Editing a nanobody against AnvM

The target is the anaerobic and virulence modulator AnvM from Pseudomonas aeruginosa.

Target sequence: MMFERSPDDPLPLVYACSGCSNVAQLANDLALRLDRARLAEMSCIAGVGGDVPLLVRRARSGRPILALDGCPLHCVKGCLARHEVVPTLHLTLSEHGLKKRYGEDCEAQDAERLFVELERLLTPGGKRRCE

Starting nanobody, numbered sequentially like the target: QVQLVESGGALVQPGGSLRLSCAASGFTYPIIVSRWYRQAPGKEREWVAAIASSNGRTTYEDSVKGRFTISRDDARNTVYLQMNSLKPEDTAVYYCAAQAPPPVELPGWERTYIHWGQGTQVTVSS

Modelled complex:
């Protein structure tokens, strides 16, 4: 399991890029779905990038971090790096079967495929023994 | 087997100094970033300082800036936290953390793991 945790551990944090491209919007949608499924806690990347103390403190907490960037500009990773925060898992959507486009959304089957993969990585697995 | 061992915690008077050490062993791949955290009784664990391995850049929590210095000794595979002008509010268990790639890369995703030491107690009291 990429994110080791017990029921008493806080959830991983998830950060998603913000932009108008299909992949940026999908990154945000995935983060929100994970938060609502209680698989991660979505936090505000804009606050981290803007050096907002409460949000920077959360990013620096030592909780595992899923960073979702739409494209190789890596705005999420860059915002975190300002504060020497390194994601435990980083995904760049345009490098995983998606093309960056404006004026349209990602295909629903691609969105669902990525959510299922993330759900699997973040769920304490049934095949896990004592962890 | 990855292991981080903190040492140097002690009882010290306000205004005093202390140096914490974090000895690392068993890492297959180079550490990306090393960090110190602390946790006072009844409070959440908080970040204190970090040092990046690639460029040596350091960052500090605001309340410790100018008083604490994080550093690395690559020959000894050890990270230090020099703590000067200690205050009672610095009382906590101090934890070392190291973030490094896994021994086996999984395709398609960048991954790291955070490894934690067991902690060393620092007490600042008159």
């Amino acid at each position: 399991m990429m994110f080791e945790r017990s029921p008493d551990d806080p959830l991983p944090l998830v950060y998603a890029c913000s932009g108008c491209s299909n992949v940026a919007q999908l990154a945000n949608d995935l983060a929100l779905r994970l938060d609502r499924a209680r698989l991660a806690e979505m936090s505000c990347i804009a606050g981290v990038g803007g050096d907002v103390p409460l949000l920077v403190r959360r990013a620096r907490s030592g909780r595992p971090i899923l960073a979702l960037d739409g494209c190789p500009l890596h705005c999420v990773k860059g915002c975190l790096a300002r504060h020497e925060v390194v994601p435990t898992l980083h995904l760049t959507l345009s490098e995983h079967g998606l093309k960056k486009r404006y004026g349209e959304d990602c295909e629903a089957q691609d969105a669902e495929r990525l959510f299922v993969e993330l759900e699997r990585l973040l769920t304490p697995g049934g095949k896990r023994r004592c962890e | 087997q990855v292991q981080l061992v903190e040492s140097g915690g002690a009882l010290v008077q306000p205004g005093g100094s202390l140096r914490l050490s974090c000895a690392a062993s068993g890492f297959t791949y180079p550490i990306i970033v090393s960090r110190w955290y602390r946790q006072a009784p009844g409070k959440e664990r908080e970040w204190v300082a970090a040092i990046a391995s690639s460029n040596g850049r350091t960052t500090y929590e605001d309340s410790v800036k100018g008083r604490f210095t994080i550093s690395r000794d690559d020959a000894r595979n050890t990270v230090y936290l020099q703590m000067n002008s200690l205050k009672p509010e610095d009382t906590a268990v101090y934890y070392c953390a190291a973030q490094a790639p896994p021994p086996v890369e999984l395709p398609g995703w960048e991954r790291t793991y955070i490894h934690w030491g067991q902690g060393t107690q620092v007490t600042v009291s008159s």

All structures and outcomes here are computed, not measured.

1. Problem: The starting nanobody is the first reference, the best design so far. Its CDR3 receives W109F and Y113R. Trp109 lies against target Leu89, Leu91, Glu117, Leu118 and Leu121, and Tyr113 against target Met2. How does the design compare? Solution: The pair is predicted to be neutral and is not kept. Phe109 trades target Leu118 for His96, and Arg113 only grazes target Met1. A smaller ring apparently covers the leucine patch adequately.

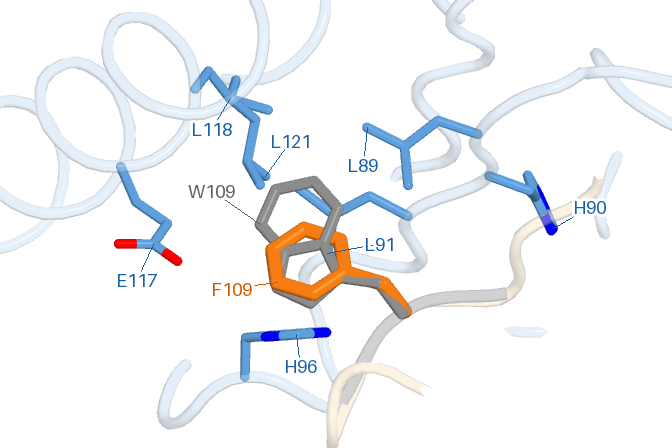
W109F beside target Leu89, Leu91 and Leu121, with the old side chain gray, the new one orange and target residues blue. The close-ups each come from a single predicted structure, whose polar contacts are dashed; the text goes by what most predictions agree on, which may be fewer bonds.

2. Problem: I32L in CDR1 accompanies V104S and I114T in CDR3. Ile32 touches target Val86, Ile114 touches target Thr88, and Val104 has no stable partner. What follows? Solution: The design ranks lower and is dropped. Leu32 hardly reaches target Val86, and Thr114 shifts to target Met2. Poorer hydrophobic packing is plausible, though no edit is isolated.

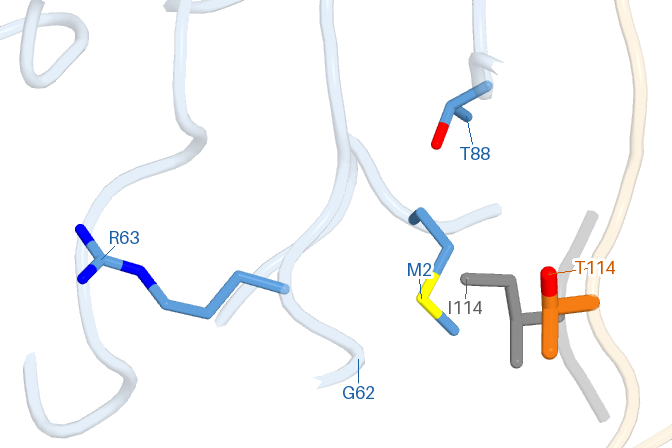
I114T with target Met2, Gly62, Arg63 and Thr88.

3. Problem: A52K changes a CDR2 alanine that brushes target Glu84, while W109Y changes the ring on the target's leucine patch. How do they fare? Solution: The calculation favors the pair, which enters the reference. Tyr109 retains three of the leucines, touches target His96 and hydrogen-bonds to target Glu117; Lys52 still only brushes Glu84. A hydroxyl-bearing ring may suit a greasy patch with a polar rim, but either edit could be responsible.

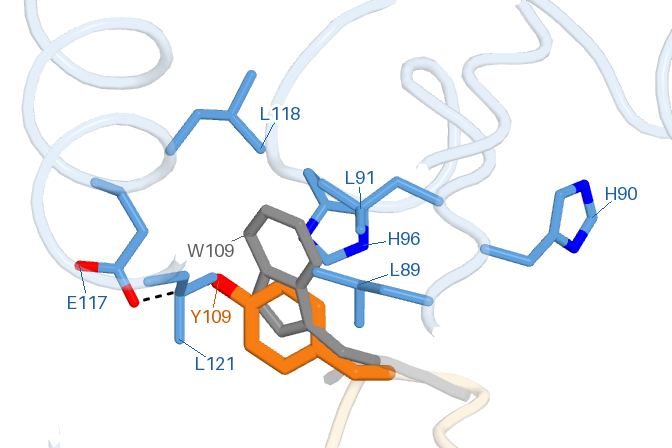
W109Y among target Leu89, Leu91, His96, Glu117 and Leu121.

4. Problem: Glu110 in CDR3 forms a salt bridge with target Lys77 and bonds to target His90 through both side chain and backbone. What does E110H do? Solution: The ranking hardly moves, so Glu110 stays. His110 keeps only the backbone bond. The side-chain interactions may be dispensable, or offset by new contacts elsewhere with target Met1 and Ser61.

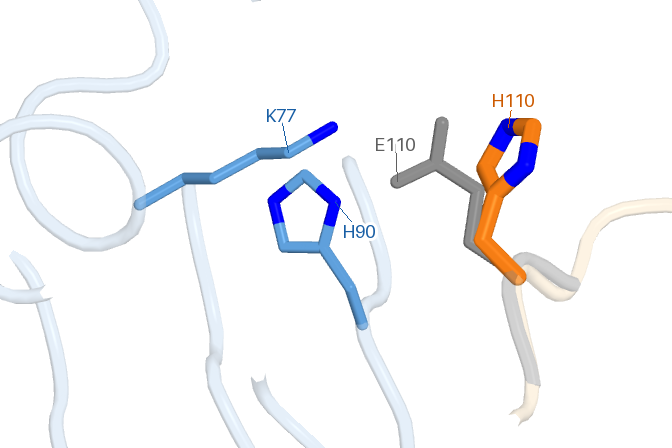
E110H with target Lys77 and His90.

5. Problem: Arg35 in CDR1 bonds to the backbone of target Glu84, and Arg57 in CDR2 pairs with its charge. What comes of R35H with R57K? Solution: They are predicted to diminish binding and are discarded. Lys57 preserves the salt bridge, but His35 loses steady contact. Histidine's shorter reach is a likely cause, although other contacts also shift.

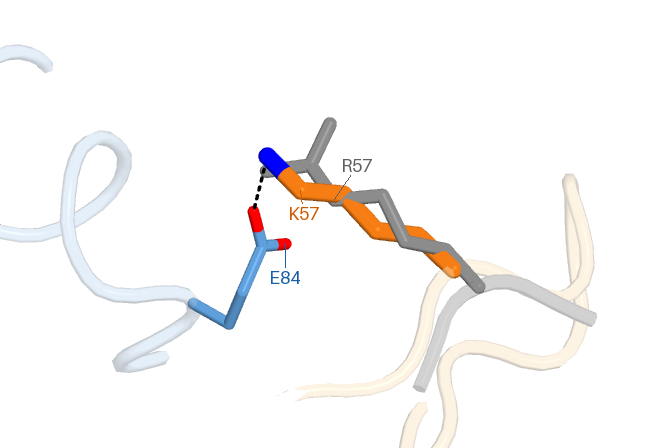
R57K with target Glu84.

6. Problem: What happens when Y113R alone replaces the CDR3 ring resting on target Met2? Solution: The predicted effect is neutral, and the reference stands. Arg113 forms a salt bridge with target Glu4, while binder Lys52 takes over from Arg57 at target Glu84. Exchanging packing for a charge pair seems an even trade.

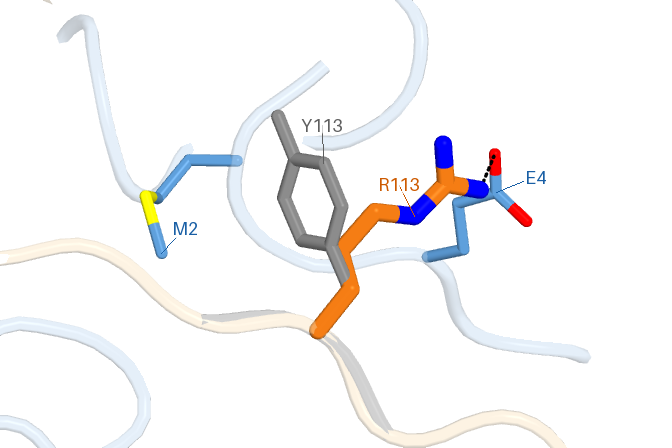
Y113R with target Met2 and Glu4.

7. Problem: N55D in CDR2 joins Q99N and Y109W in CDR3. Asn55 has no stable partner, Gln99 bonds to the backbone of target Val86 and Pro87, and Tyr109 covers the leucine patch. What is the result? Solution: The design ranks far lower and is dropped. It cannot be placed reliably on the target, so its contacts are unknown. Since the starting nanobody accommodates Trp109, suspicion falls on Asn99 being too short for those bonds, though Asp55's charge could contribute.

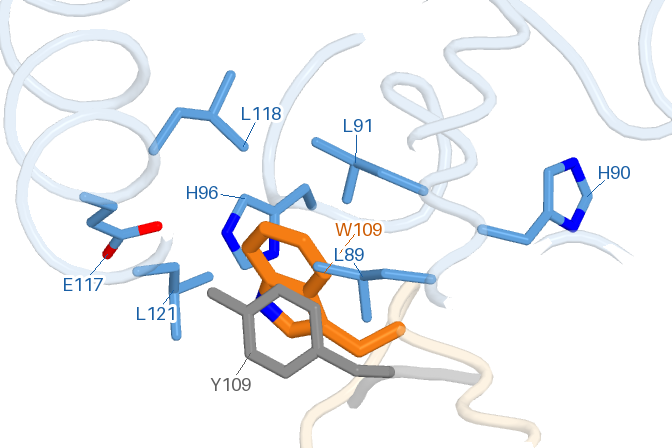
Y109W with target Leu89, Leu91, Glu117 and Leu121.

8. Problem: R111E reverses the charge of a CDR3 residue lying against target Met2 and Leu89. How does it rank? Solution: The calculation disfavors it, so Arg111 remains. Glu111 keeps Met2 and pairs with target Arg128 but leaves Leu89, and binder Arg57 loses its salt bridge. The new charge pair apparently fails to repay those losses.

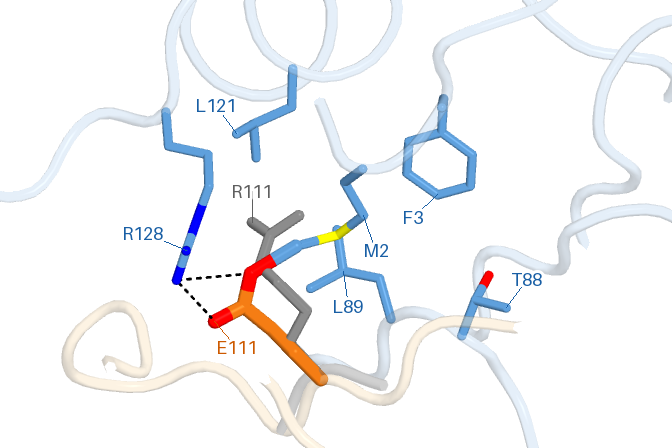
R111E with target Met2, Leu89 and Arg128.

9. Problem: In CDR3, the Gly108 backbone bonds to target His96, and Thr112 bonds to the backbone of target Pro87 and Thr88. What do G108T and T112N bring? Solution: They are predicted to be neutral and are not adopted. Thr108 keeps its bond and leans on His96. Asn112 loses the Pro87 bond but touches target Val86, so added packing may compensate.

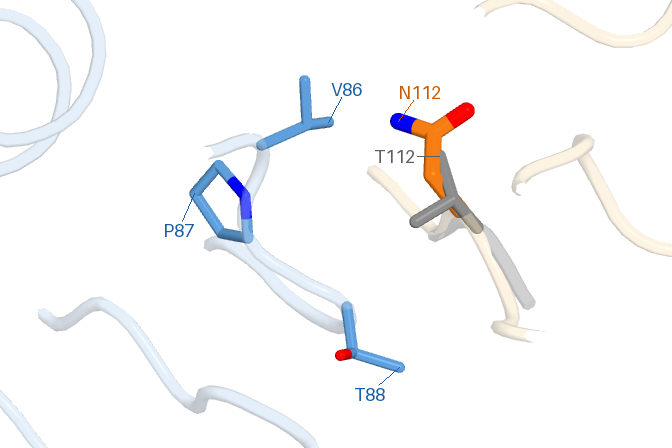
T112N with target Val86, Pro87 and Thr88.

10. Problem: Y29G removes a CDR1 ring that has no lasting contact with the target. Does it matter? Solution: The edit is predicted to boost binding and joins the reference. Gly29 makes no steady contact either, so contacts do not explain the gain. Glycine might let the loop settle more comfortably.

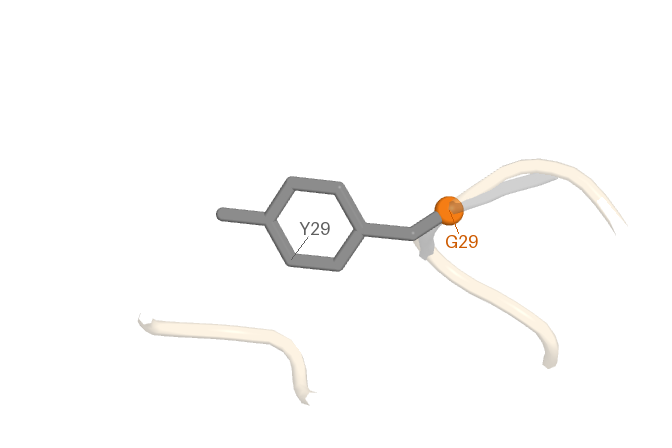
Y29G, with no target residue near enough to draw.

11. Problem: G108Q, E110V and Y113V alter CDR3 residues that respectively meet target His96, the Lys77 and His90 pair, and Met1. What is their joint effect? Solution: The design ranks level with the reference, which stays. Gln108 and Val113 lack stable contacts, and Val110 touches target Met2. Binder Tyr109 and Arg111 now make backbone bonds to target His90 and Thr88, suggesting that the loop slips by one residue and preserves its pairing.

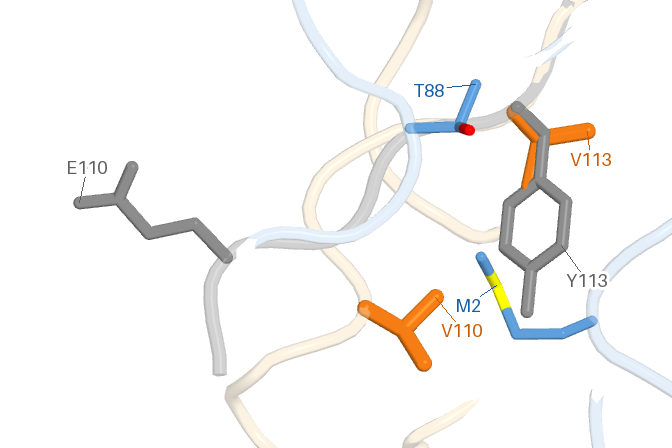
E110V and Y113V near target Met2 and Thr88, with the old binder laid onto the new pose.

12. Problem: Binder Glu110 engages target Lys77 and His90, Thr112 engages target Pro87 and Thr88, and Tyr113 touches target Met1. How do E110Q, T112L and Y113W fare? Solution: The design probably ranks lower and is set aside. Gln110 replaces the salt bridge with a hydrogen bond, Leu112 loses the Pro87 bond, and Trp113 stays on Met1. Binder Tyr109 also loses its bond to target Glu117, so small polar losses may add up.

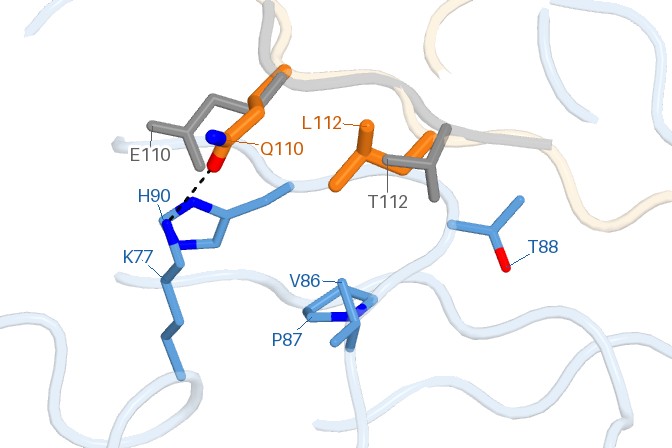
E110Q and T112L with target Lys77, Pro87, Thr88 and His90.

13. Problem: In CDR3, Pro107 has no stable partner, whereas Thr112 bonds to target Pro87 and Thr88. What follows from P107T and T112S? Solution: The pair is predicted to be deleterious and is dropped. Thr107 makes no steady contact, Ser112 keeps only the Thr88 backbone bond, and binder Gly108 releases target His96. Threonine's branching at 112 may help hold the segment extended, though this design cannot separate the edits.

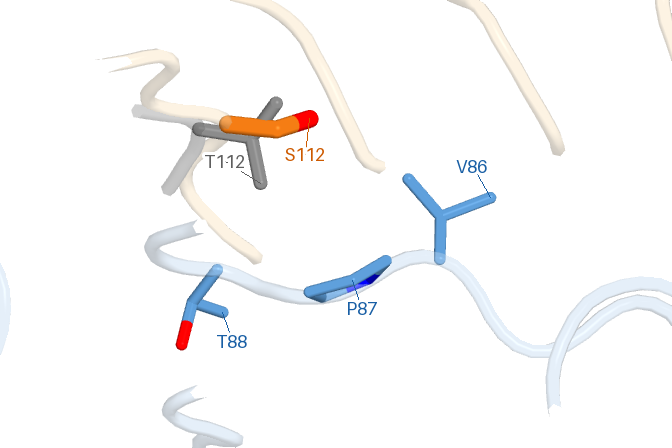
T112S with target Val86, Pro87 and Thr88.

14. Problem: In the current reference, Arg57 of CDR2 has no persistent target contact. What does R57S change? Solution: The calculation is indifferent, and Arg57 stays. Ser57 also lacks a partner, consistent with this side chain contributing little here.

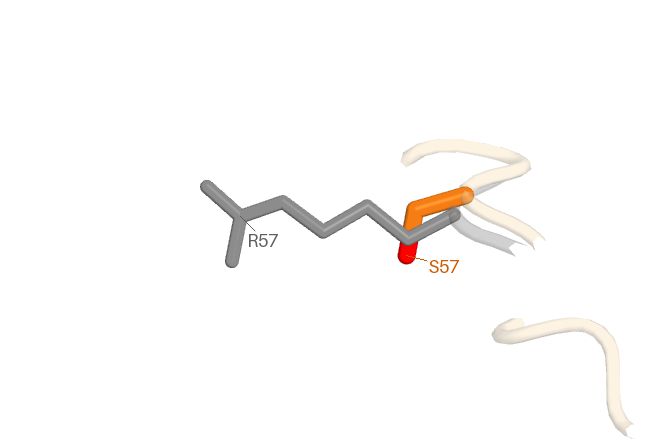
R57S, with no target residue near enough to draw.

15. Problem: L106K puts a charge at a CDR3 position with no steady target contact. How does it compare? Solution: It is predicted to be neutral and is not kept. Lys106 touches target Cys130 and forms a salt bridge with target Glu131, but sits near target Arg128. Repulsion, or mobility of the target's tail, may cancel any gain.

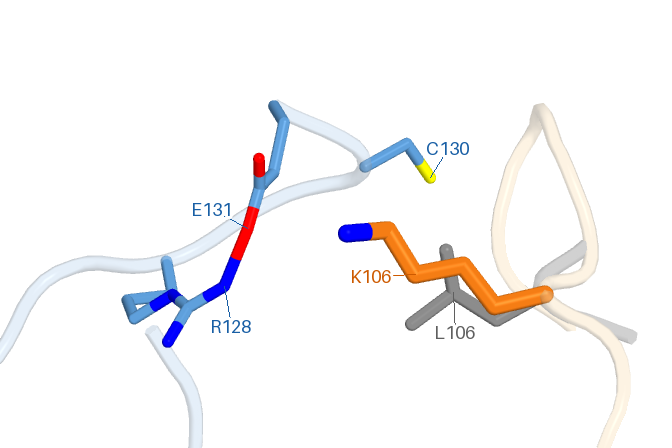
L106K with target Arg128, Cys130 and Glu131.

16. Problem: P101K, E105P and L106K change three CDR3 residues, none in lasting contact with the target. What results? Solution: The design ranks slightly higher and becomes the reference. The new residues make no steady contacts to explain this. Altered loop shape or a more positive charge might help, but no single edit can be credited.

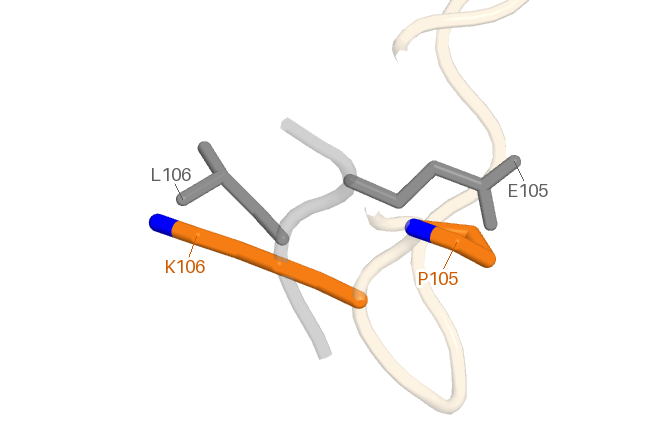
L106K and E105P, with no target residue near enough to draw.

17. Problem: T112W puts a large ring where the binder's threonine bonds to target Pro87 and Thr88. What is the effect? Solution: It is predicted to diminish binding, so Thr112 remains. Trp112 keeps the Thr88 bond and touches target Lys77, Val86, Pro87 and His90, but the Pro87 bond disappears and binder Tyr109 leaves target Leu121. The bulk may displace the loop despite the added contacts.

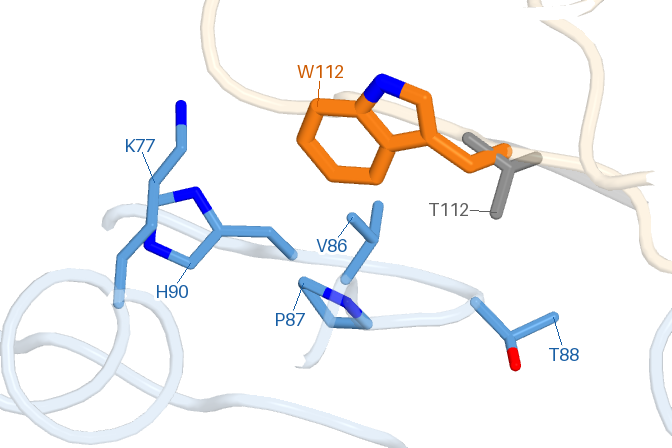
T112W with target Lys77, Val86, Pro87, Thr88 and His90.

18. Problem: Binder Lys52 now forms a salt bridge with target Glu84, and Gln99 bonds to the backbone of target Val86 and Pro87. How do K52Y and Q99M fare? Solution: The calculation strongly disfavors them, and neither is kept. No dependable binding geometry emerges. Methionine cannot reproduce the amide's hydrogen bonds, and tyrosine lacks lysine's charge; either loss could matter.

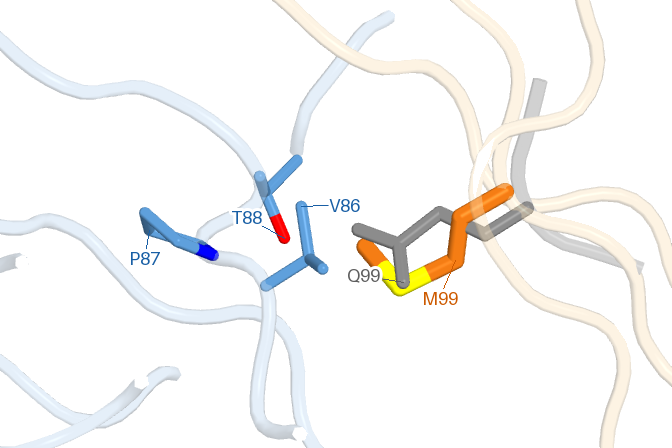
Q99M with target Val86, Pro87 and Thr88.

19. Problem: What does P107T do alone, at a CDR3 position still without a stable partner? Solution: It ranks about the same, leaving the reference unchanged. Thr107 makes no steady contact. This points to T112S as the likelier liability in design 13, although the surrounding loop has since changed.

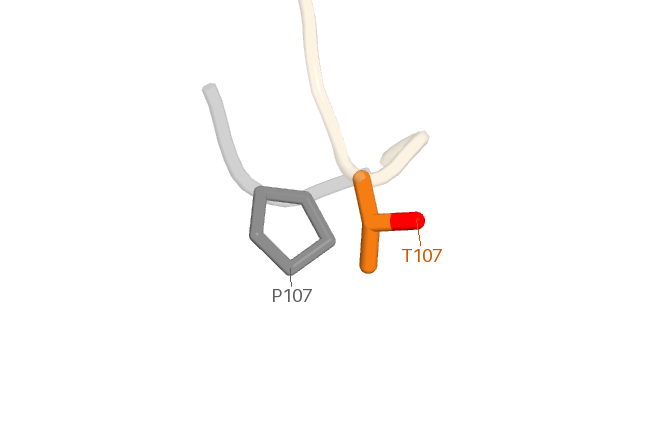
P107T, with no target residue near enough to draw.

The best overall is design 16, carrying Y29G, A52K, P101K, E105P, L106K and W109Y. It ranks far higher than the start, and its interface is predicted with moderate confidence.

Final sequence: QVQLVESGGALVQPGGSLRLSCAASGFTGPIIVSRWYRQAPGKEREWVAAIKSSNGRTTYEDSVKGRFTISRDDARNTVYLQMNSLKPEDTAVYYCAAQAKPPVPKPGYERTYIHWGQGTQVTVSS

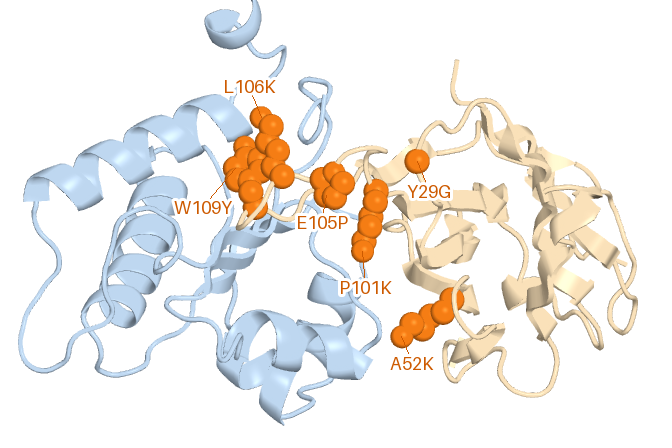
The final complex, with the target pale blue, the binder pale orange and side chains that differ from the start as orange spheres.

The predictions favor a CDR3 that pairs its backbone with target Thr88 and His90 and lays an aromatic residue at 109 over target Leu89, Leu91 and Leu121. Tyrosine serves there, although its bond to target Glu117 is absent from the final model. They also favor binder Gln99 and Arg35 reaching the backbone of the target's Glu84 to Pro87 loop, with binder Ile32 packing alongside and Lys52 offering a positive charge, though this evidence comes from combined edits. Framework Tyr37, Trp47 and Trp116 rest on target Arg60 to Gly62 but are untested.

The calculations argue against glutamate at binder position 111, tryptophan and probably serine at 112, and replacing Gln99, a change shared by both designs that rank far lower. Binder side chains at 57, 110 and 113 are more forgiving. Extra contacts alone do not ensure better predicted binding, while loop edits without direct contact, such as Y29G, can improve it.